The target is an HPt domain-containing protein from Oceanospirillaceae: MIDLDSLNMLKDIMEEEFQPLIELYIRDSDRRFPEMRQALQEGDCESVRMTVHSFKGASSNVCAVELAEQAYSVEKMAIAGDTAHLRGAIDELEQSYLRVRQQLNSLL

The starting binder is a nanobody: EVQLVESGGGLVQAGGSLRLSCAASGSKHTILTMGWYRQAPGKQRVVVASINILGSATYSNSVKGRFTISRDNAKNTVYLQMNSLKPEDTAVYYCWLQNSLFEDYWGQGTQVTVSS

The site is mostly helical. It mixes hydrophobic target residues, such as Met9, Ile13, Met14, Leu21 and Leu24, with polar ones, such as Ser6, Glu17 and Asn61. The nanobody reaches it with all three binding loops: Thr30, Leu32 and Thr33 in CDR1, Ile53 and Leu54 in CDR2, and Gln98, Ser100 and Phe102 in CDR3. Numbering runs sequentially along each chain and follows no antibody scheme.

Every structure here, and every verdict on whether a swap helps, hurts or leaves binding alone, is computed rather than measured. Each mutant is built on the template, meaning the best design so far, and compared with it.

The first mutant changes threonine 30 to isoleucine and leucine 54 to methionine. Thr30 rests on the target's Met14 and hydrogen bonds to Glu17 through both side chain and backbone, while Leu54 lies against the target's Ser6, Met9 and Cys63. The pair scores below the template, and the model cannot place it with confidence. Isoleucine lacks threonine's hydroxyl, which may cost a bond to Glu17, but either swap could be responsible.

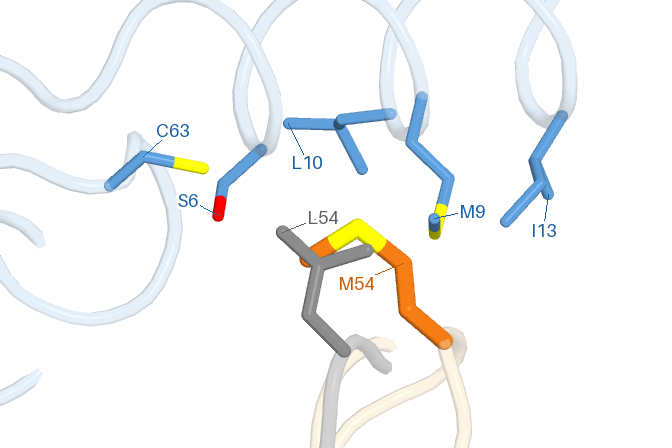
Leucine 54 to methionine, with the old side chain in gray, the new one in orange, and the target's Ser6, Met9, Leu10, Ile13 and Cys63 in blue. In every panel, a dashed line is a polar contact in that particular model; the text goes by what most predictions agree on, which may be fewer bonds.

Swapping threonine 30 to asparagine puts an amide in place of the hydroxyl beside the target's Met14 and Glu17. Predicted binding is about the same, and the template stays. Asn30 keeps the old contacts and adds a hydrogen bond to the backbone of Met14, while the binder's His29 also engages Glu17. Another small polar residue seems acceptable here, though the extra contacts bring no clear gain.

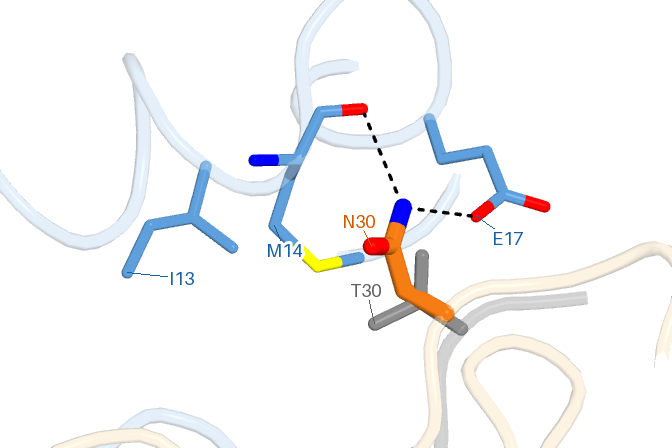
Threonine 30 to asparagine, beside the target's Ile13, Met14 and Glu17.

In CDR2, asparagine 52 to alanine trims a residue that only grazes the target's Ser60, Cys63 and Val65. This is expected to reduce affinity. Ala52 has no lasting contact, and the binder's Leu54 leaves the target's Cys63, although His29 gains a hydrogen bond to the target's Glu17. Asn52 may help hold its loop in shape.

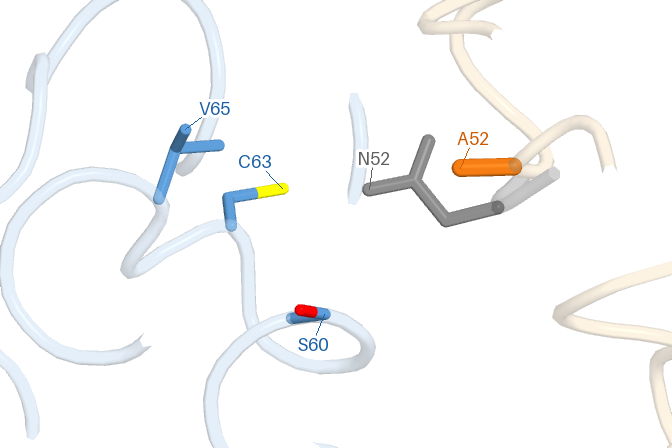
Asparagine 52 to alanine, near the target's Ser60, Cys63 and Val65.

The next mutant combines leucine 54 to arginine with serine 56 to leucine. Leu54 sits on the target's Ser6, Met9 and Cys63, and Ser56 brushes its Val65. By the model, this design is far less likely to bind, and no reliable pose emerges. A long, charged arginine may fit poorly on this partly hydrophobic patch, but the added bulk at 56 could matter too.

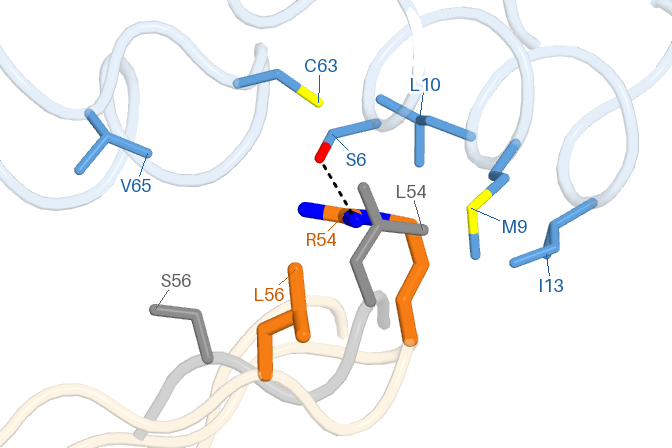
Leucine 54 to arginine and serine 56 to leucine, with target residues including Ser6, Met9, Cys63 and Val65.

Changing leucine 54 to valine shortens the side chain that spans the target's Ser6, Met9 and Cys63 while keeping it hydrophobic. The mutant is predicted to bind worse. Val54 retains only Met9, which suggests that this position needs more reach than valine offers.

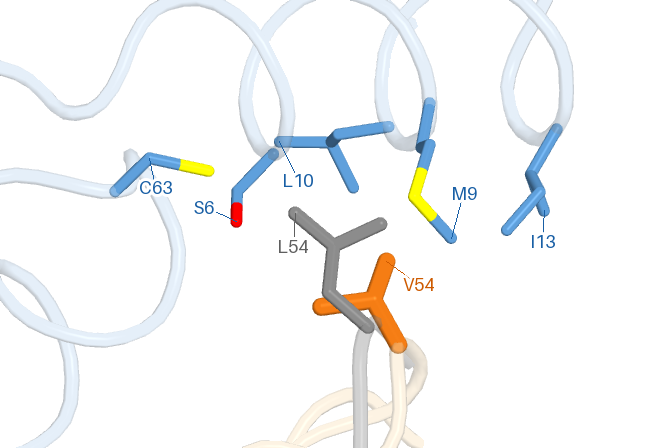
Leucine 54 to valine, facing the target's Ser6, Met9 and Cys63.

Back in CDR1, histidine 29 to aspartate replaces a residue in faint contact with the target's Glu17. It scores below the template, with no trustworthy picture of the complex. Repulsion between the new carboxylate and Glu17 is a plausible cause.

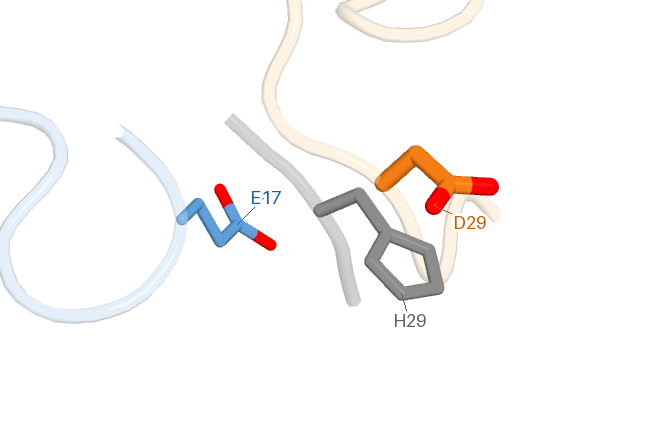
Histidine 29 to aspartate, near the target's Glu17.

Another mutant pairs threonine 30 to tyrosine with serine 100 to leucine. Both original residues hydrogen bond to the target's Glu17, and Thr30 also touches its Met14. Predicted binding is far worse, and the pose is uncertain. Replacing two small polar partners with bulky side chains may crowd Glu17 or leave it unsatisfied, though the two effects cannot be separated.

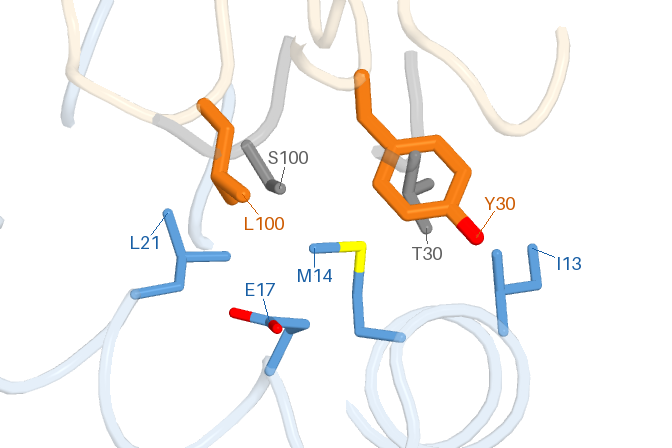
Serine 100 to leucine and threonine 30 to tyrosine, around the target's Ile13, Met14, Glu17 and Leu21.

Leucine 54 to glutamine brings a longer side chain with a neutral, polar tip to the target's Ser6, Met9 and Cys63. The swap is expected to enhance affinity, and this mutant becomes the template. Gln54 hydrogen bonds to both the side chain and backbone of Ser6 while lying against Met9 and Leu10. It seems to suit both the polar and the greasy parts of the patch, enough to offset losses at the target's Glu17, whose bonds to the binder's Ser100 and Thr30 backbone disappear.

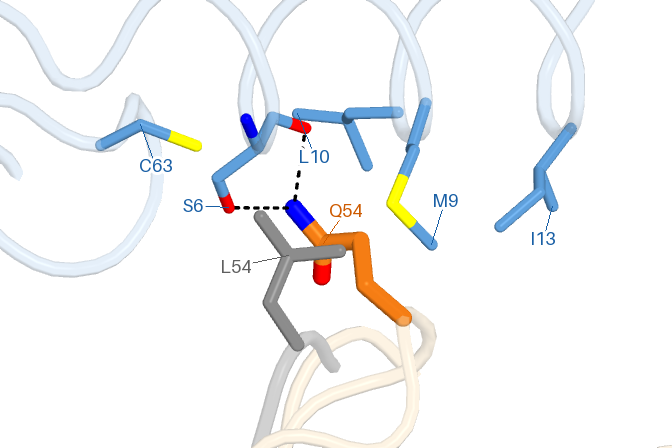
Leucine 54 to glutamine, beside the target's Ser6, Met9, Leu10 and Cys63.

In CDR3, glutamine 98 to tyrosine replaces a hydrogen bond partner of the target's Asn61. The mutant scores far above the template and takes its place, carrying Gln54 along. Tyr98 lies against the target's Gly57 and Asn61 and hydrogen bonds to the backbone of Ala58. Elsewhere, the binder's Phe102 gains the target's Val62, while its Leu32 lets go of the target's Leu21. Glycine has no side chain, so Gly57 probably leaves a flat stretch of helix that an aromatic ring can cover.

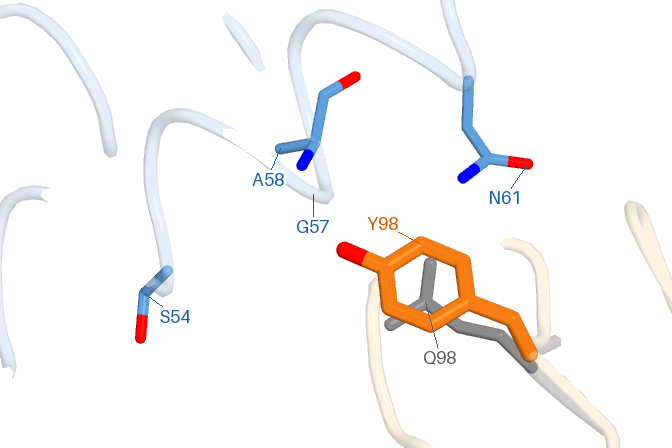
Glutamine 98 to tyrosine, with the target's Ser54, Gly57, Ala58 and Asn61.

Histidine 29 to arginine alters a CDR1 residue that has no stable target contact in this template. The model finds the mutant much less likely to bind. Arg29 makes no stable contact either. Although Leu32 regains the target's Leu21, Tyr98 loses its hold on the target's Gly57 and Ala58 backbone, and Phe102 slips off its Val62. The contacts do not explain how the swap disturbs CDR3.

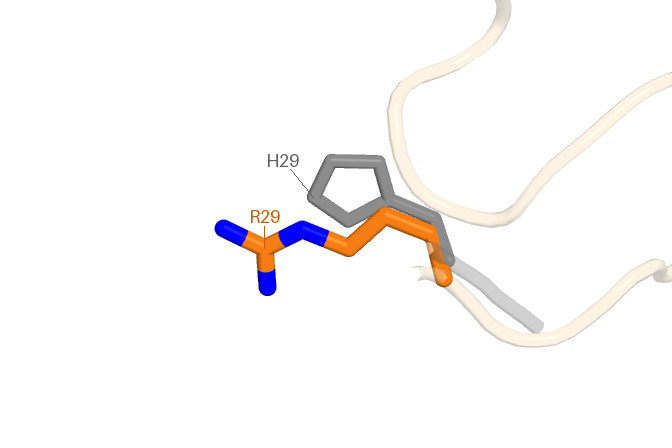
Histidine 29 to arginine, with no target residue close enough to draw.

The next mutant joins histidine 29 to arginine with glutamate 103 to arginine, in CDR3. Neither original residue touches the target consistently. The pair is predicted to bind better, so both swaps enter the template. Neither arginine forms a steady contact. Since Arg29 alone scores far lower, the swap at 103 accounts for the recovery in this background, though its effect without Arg29 is unknown. The target is acidic overall, so reversing a negative charge at 103 might help at a distance, but added positive charge cannot be the whole story, given Arg29 alone.

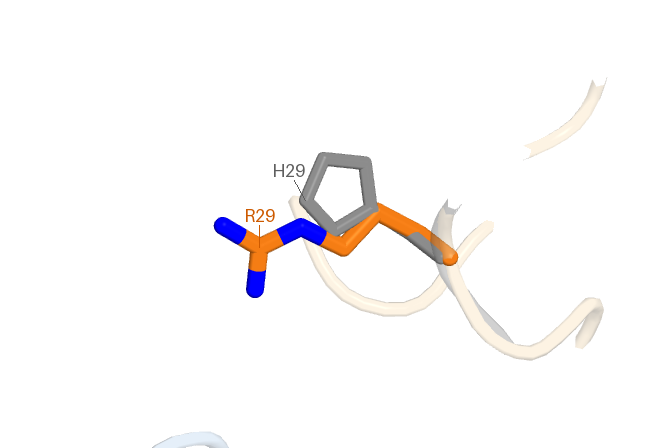
Histidine 29 to arginine in the double mutant, with no target residue near enough to show.

Phenylalanine 102 to threonine exchanges a CDR3 ring that now nestles among the target's Leu21, Leu24, Tyr25, Ala58 and Val62. Expected affinity drops sharply, and the model settles on no dependable pose. Threonine is probably too small and too polar to cover this hydrophobic surface.

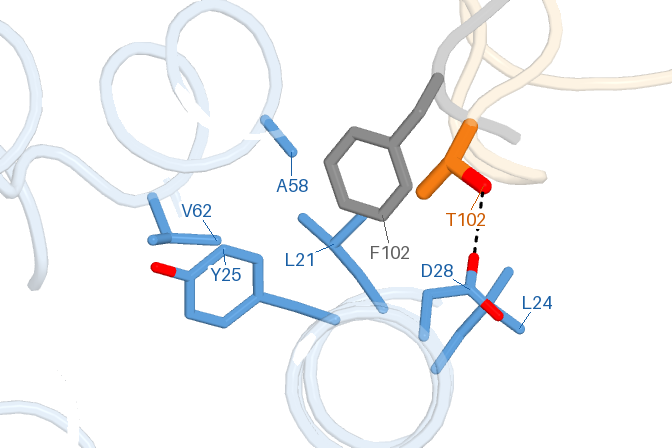
Phenylalanine 102 to threonine, among the target's Leu21, Leu24, Tyr25, Asp28, Ala58 and Val62.

Changing tyrosine 98 to glutamine restores the starting residue where the ring meets the target's Gly57, Ala58 and Asn61. This mutant scores far below the template. Gln98 makes only its old hydrogen bond to Asn61, Phe102 loses the target's Val62, and Leu32 returns to the target's Leu21. The mirror image of the earlier swap supports the idea that Tyr98 both covers the helix and helps seat Phe102.

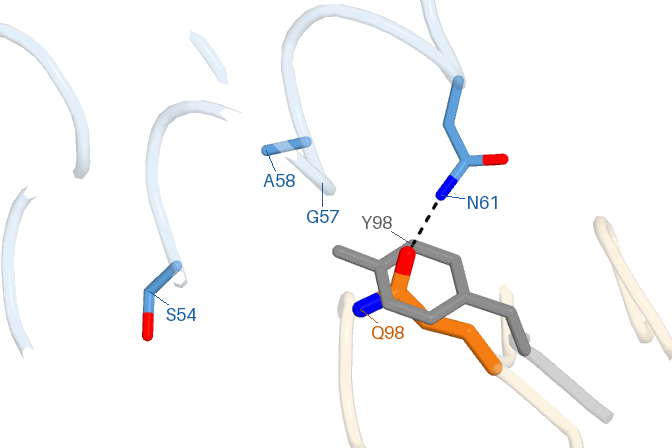
Tyrosine 98 to glutamine, with the target's Ser54, Gly57, Ala58 and Asn61.

Glutamine 54 to glutamate keeps the shape but adds a charge to the residue that bonds to the target's Ser6 and touches Met9 and Leu10. The mutant is predicted to bind far worse. Glu54 contacts Ser6, Met9, Leu10 and Ile13 and is modelled with a hydrogen bond to the Leu10 backbone, but the bonds to Ser6 are gone. A charged carboxylate cannot donate hydrogen bonds as an amide does, and burying it among hydrophobic residues is likely costly.

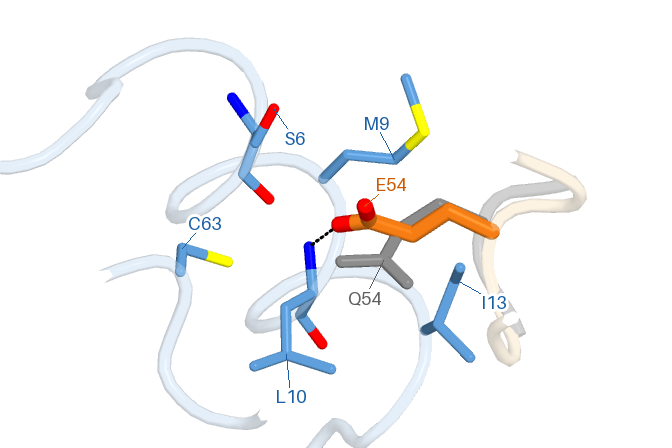
Glutamine 54 to glutamate, against the target's Ser6, Met9, Leu10 and Ile13.

Two hydrophobic swaps come together in leucine 32 to phenylalanine and phenylalanine 102 to methionine. Leu32 touches the target's Met14 and Asn61, and Phe102 covers the patch around its Leu21, Leu24 and Val62. By the model, binding becomes far less likely, with no convincing pose. A ring may be too bulky at 32, or flexible methionine may be a poor substitute for one at 102, or both.

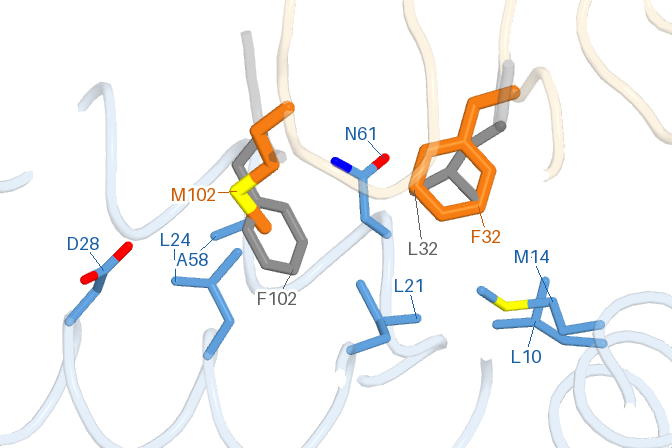
Phenylalanine 102 to methionine and leucine 32 to phenylalanine, with target residues including Met14, Leu21, Leu24, Ala58 and Asn61.

Glutamine 54 to tyrosine and tyrosine 98 to lysine change the residue on the target's Ser6, Met9 and Leu10 together with the one on its Gly57, Ala58 and Asn61. The result scores far below the template. Tyr54 rests only on Cys63, Lys98 hardly reaches Asn61, and Phe102 loses the target's Val62. CDR1 gains contacts, including a salt bridge from Arg29 to the target's Glu17, but these apparently cannot make up for the losses at the two swapped positions.

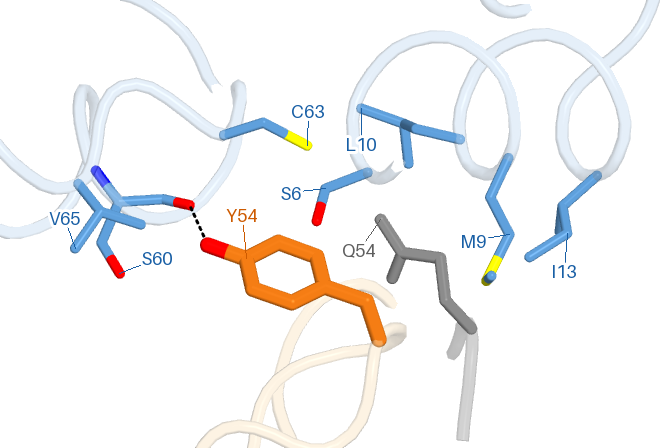
Glutamine 54 to tyrosine, with target residues including Ser6, Met9, Leu10 and Cys63.

In CDR2, isoleucine 53 to proline replaces a side chain that leans on the target's Ile13. The swap is expected to reduce affinity greatly. Pro53 only skims the target's Leu10 and Ile13. The Thr30 backbone regains its bond to the target's Glu17, but Gln54 loses Leu10, Tyr98 its bond to Ala58, and Phe102 its contact with Val62. Proline restricts the backbone, so it may reshape the loop and shift the whole nanobody.

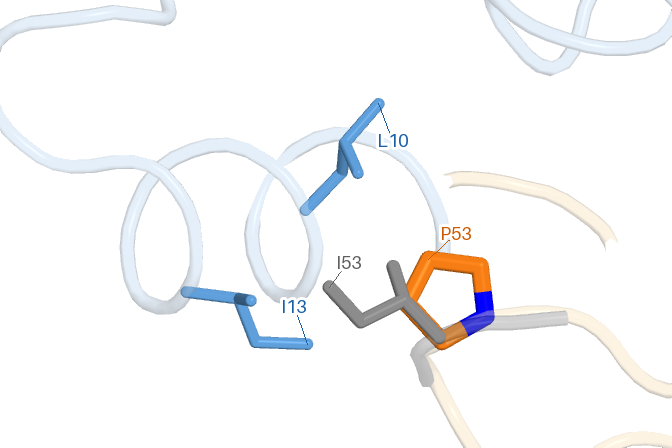
Isoleucine 53 to proline, next to the target's Leu10 and Ile13.

The best design carries histidine 29 to arginine, leucine 54 to glutamine, glutamine 98 to tyrosine and glutamate 103 to arginine. It is predicted to bind far better than the starting nanobody, and its interface is modelled with confidence.

Its sequence is: EVQLVESGGGLVQAGGSLRLSCAASGSKRTILTMGWYRQAPGKQRVVVASINIQGSATYSNSVKGRFTISRDNAKNTVYLQMNSLKPEDTAVYYCWLYNSLFRDYWGQGTQVTVSS

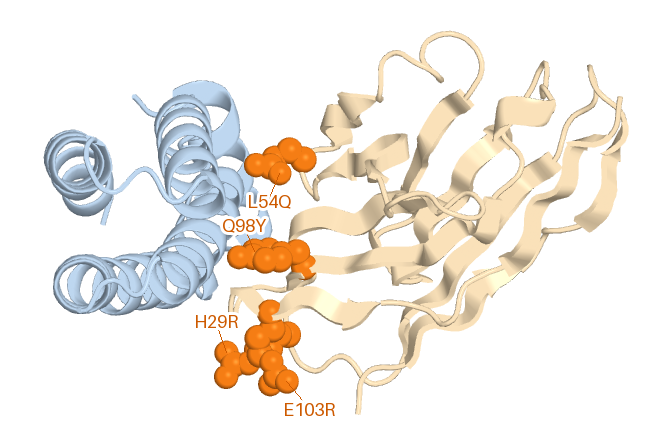
The final complex, with the target in pale blue, the binder in pale orange and the side chains that differ from the start as orange spheres.

Against this target, the predictions favor a binder built around positions 54, 98 and 102. At 54 they prefer glutamine, whose neutral amide bonds to the target's Ser6 while its stem lies along Met9 and Leu10. At 98 they prefer tyrosine, which covers the target's Gly57 and Asn61 and bonds to the Ala58 backbone. At 102 they favor keeping phenylalanine on the target's hydrophobic patch around Leu21, Leu24 and Val62. In support, the binder keeps a small polar residue at 30 for the target's Glu17, Leu32 and Ile53 for its Met14 and Ile13, Thr33 for its Asn61, and Asn52 at the edge of the site. Arg29 is favored only alongside Arg103, for reasons the contacts leave open.

The predictions argue against a shorter or acidic side chain at 54, a return to glutamine at 98, a small polar residue at 102, aspartate at 29, alanine at 52 and proline at 53. Bulkier residues at 30, 32 and 100 also look risky, though that evidence comes only from double mutants.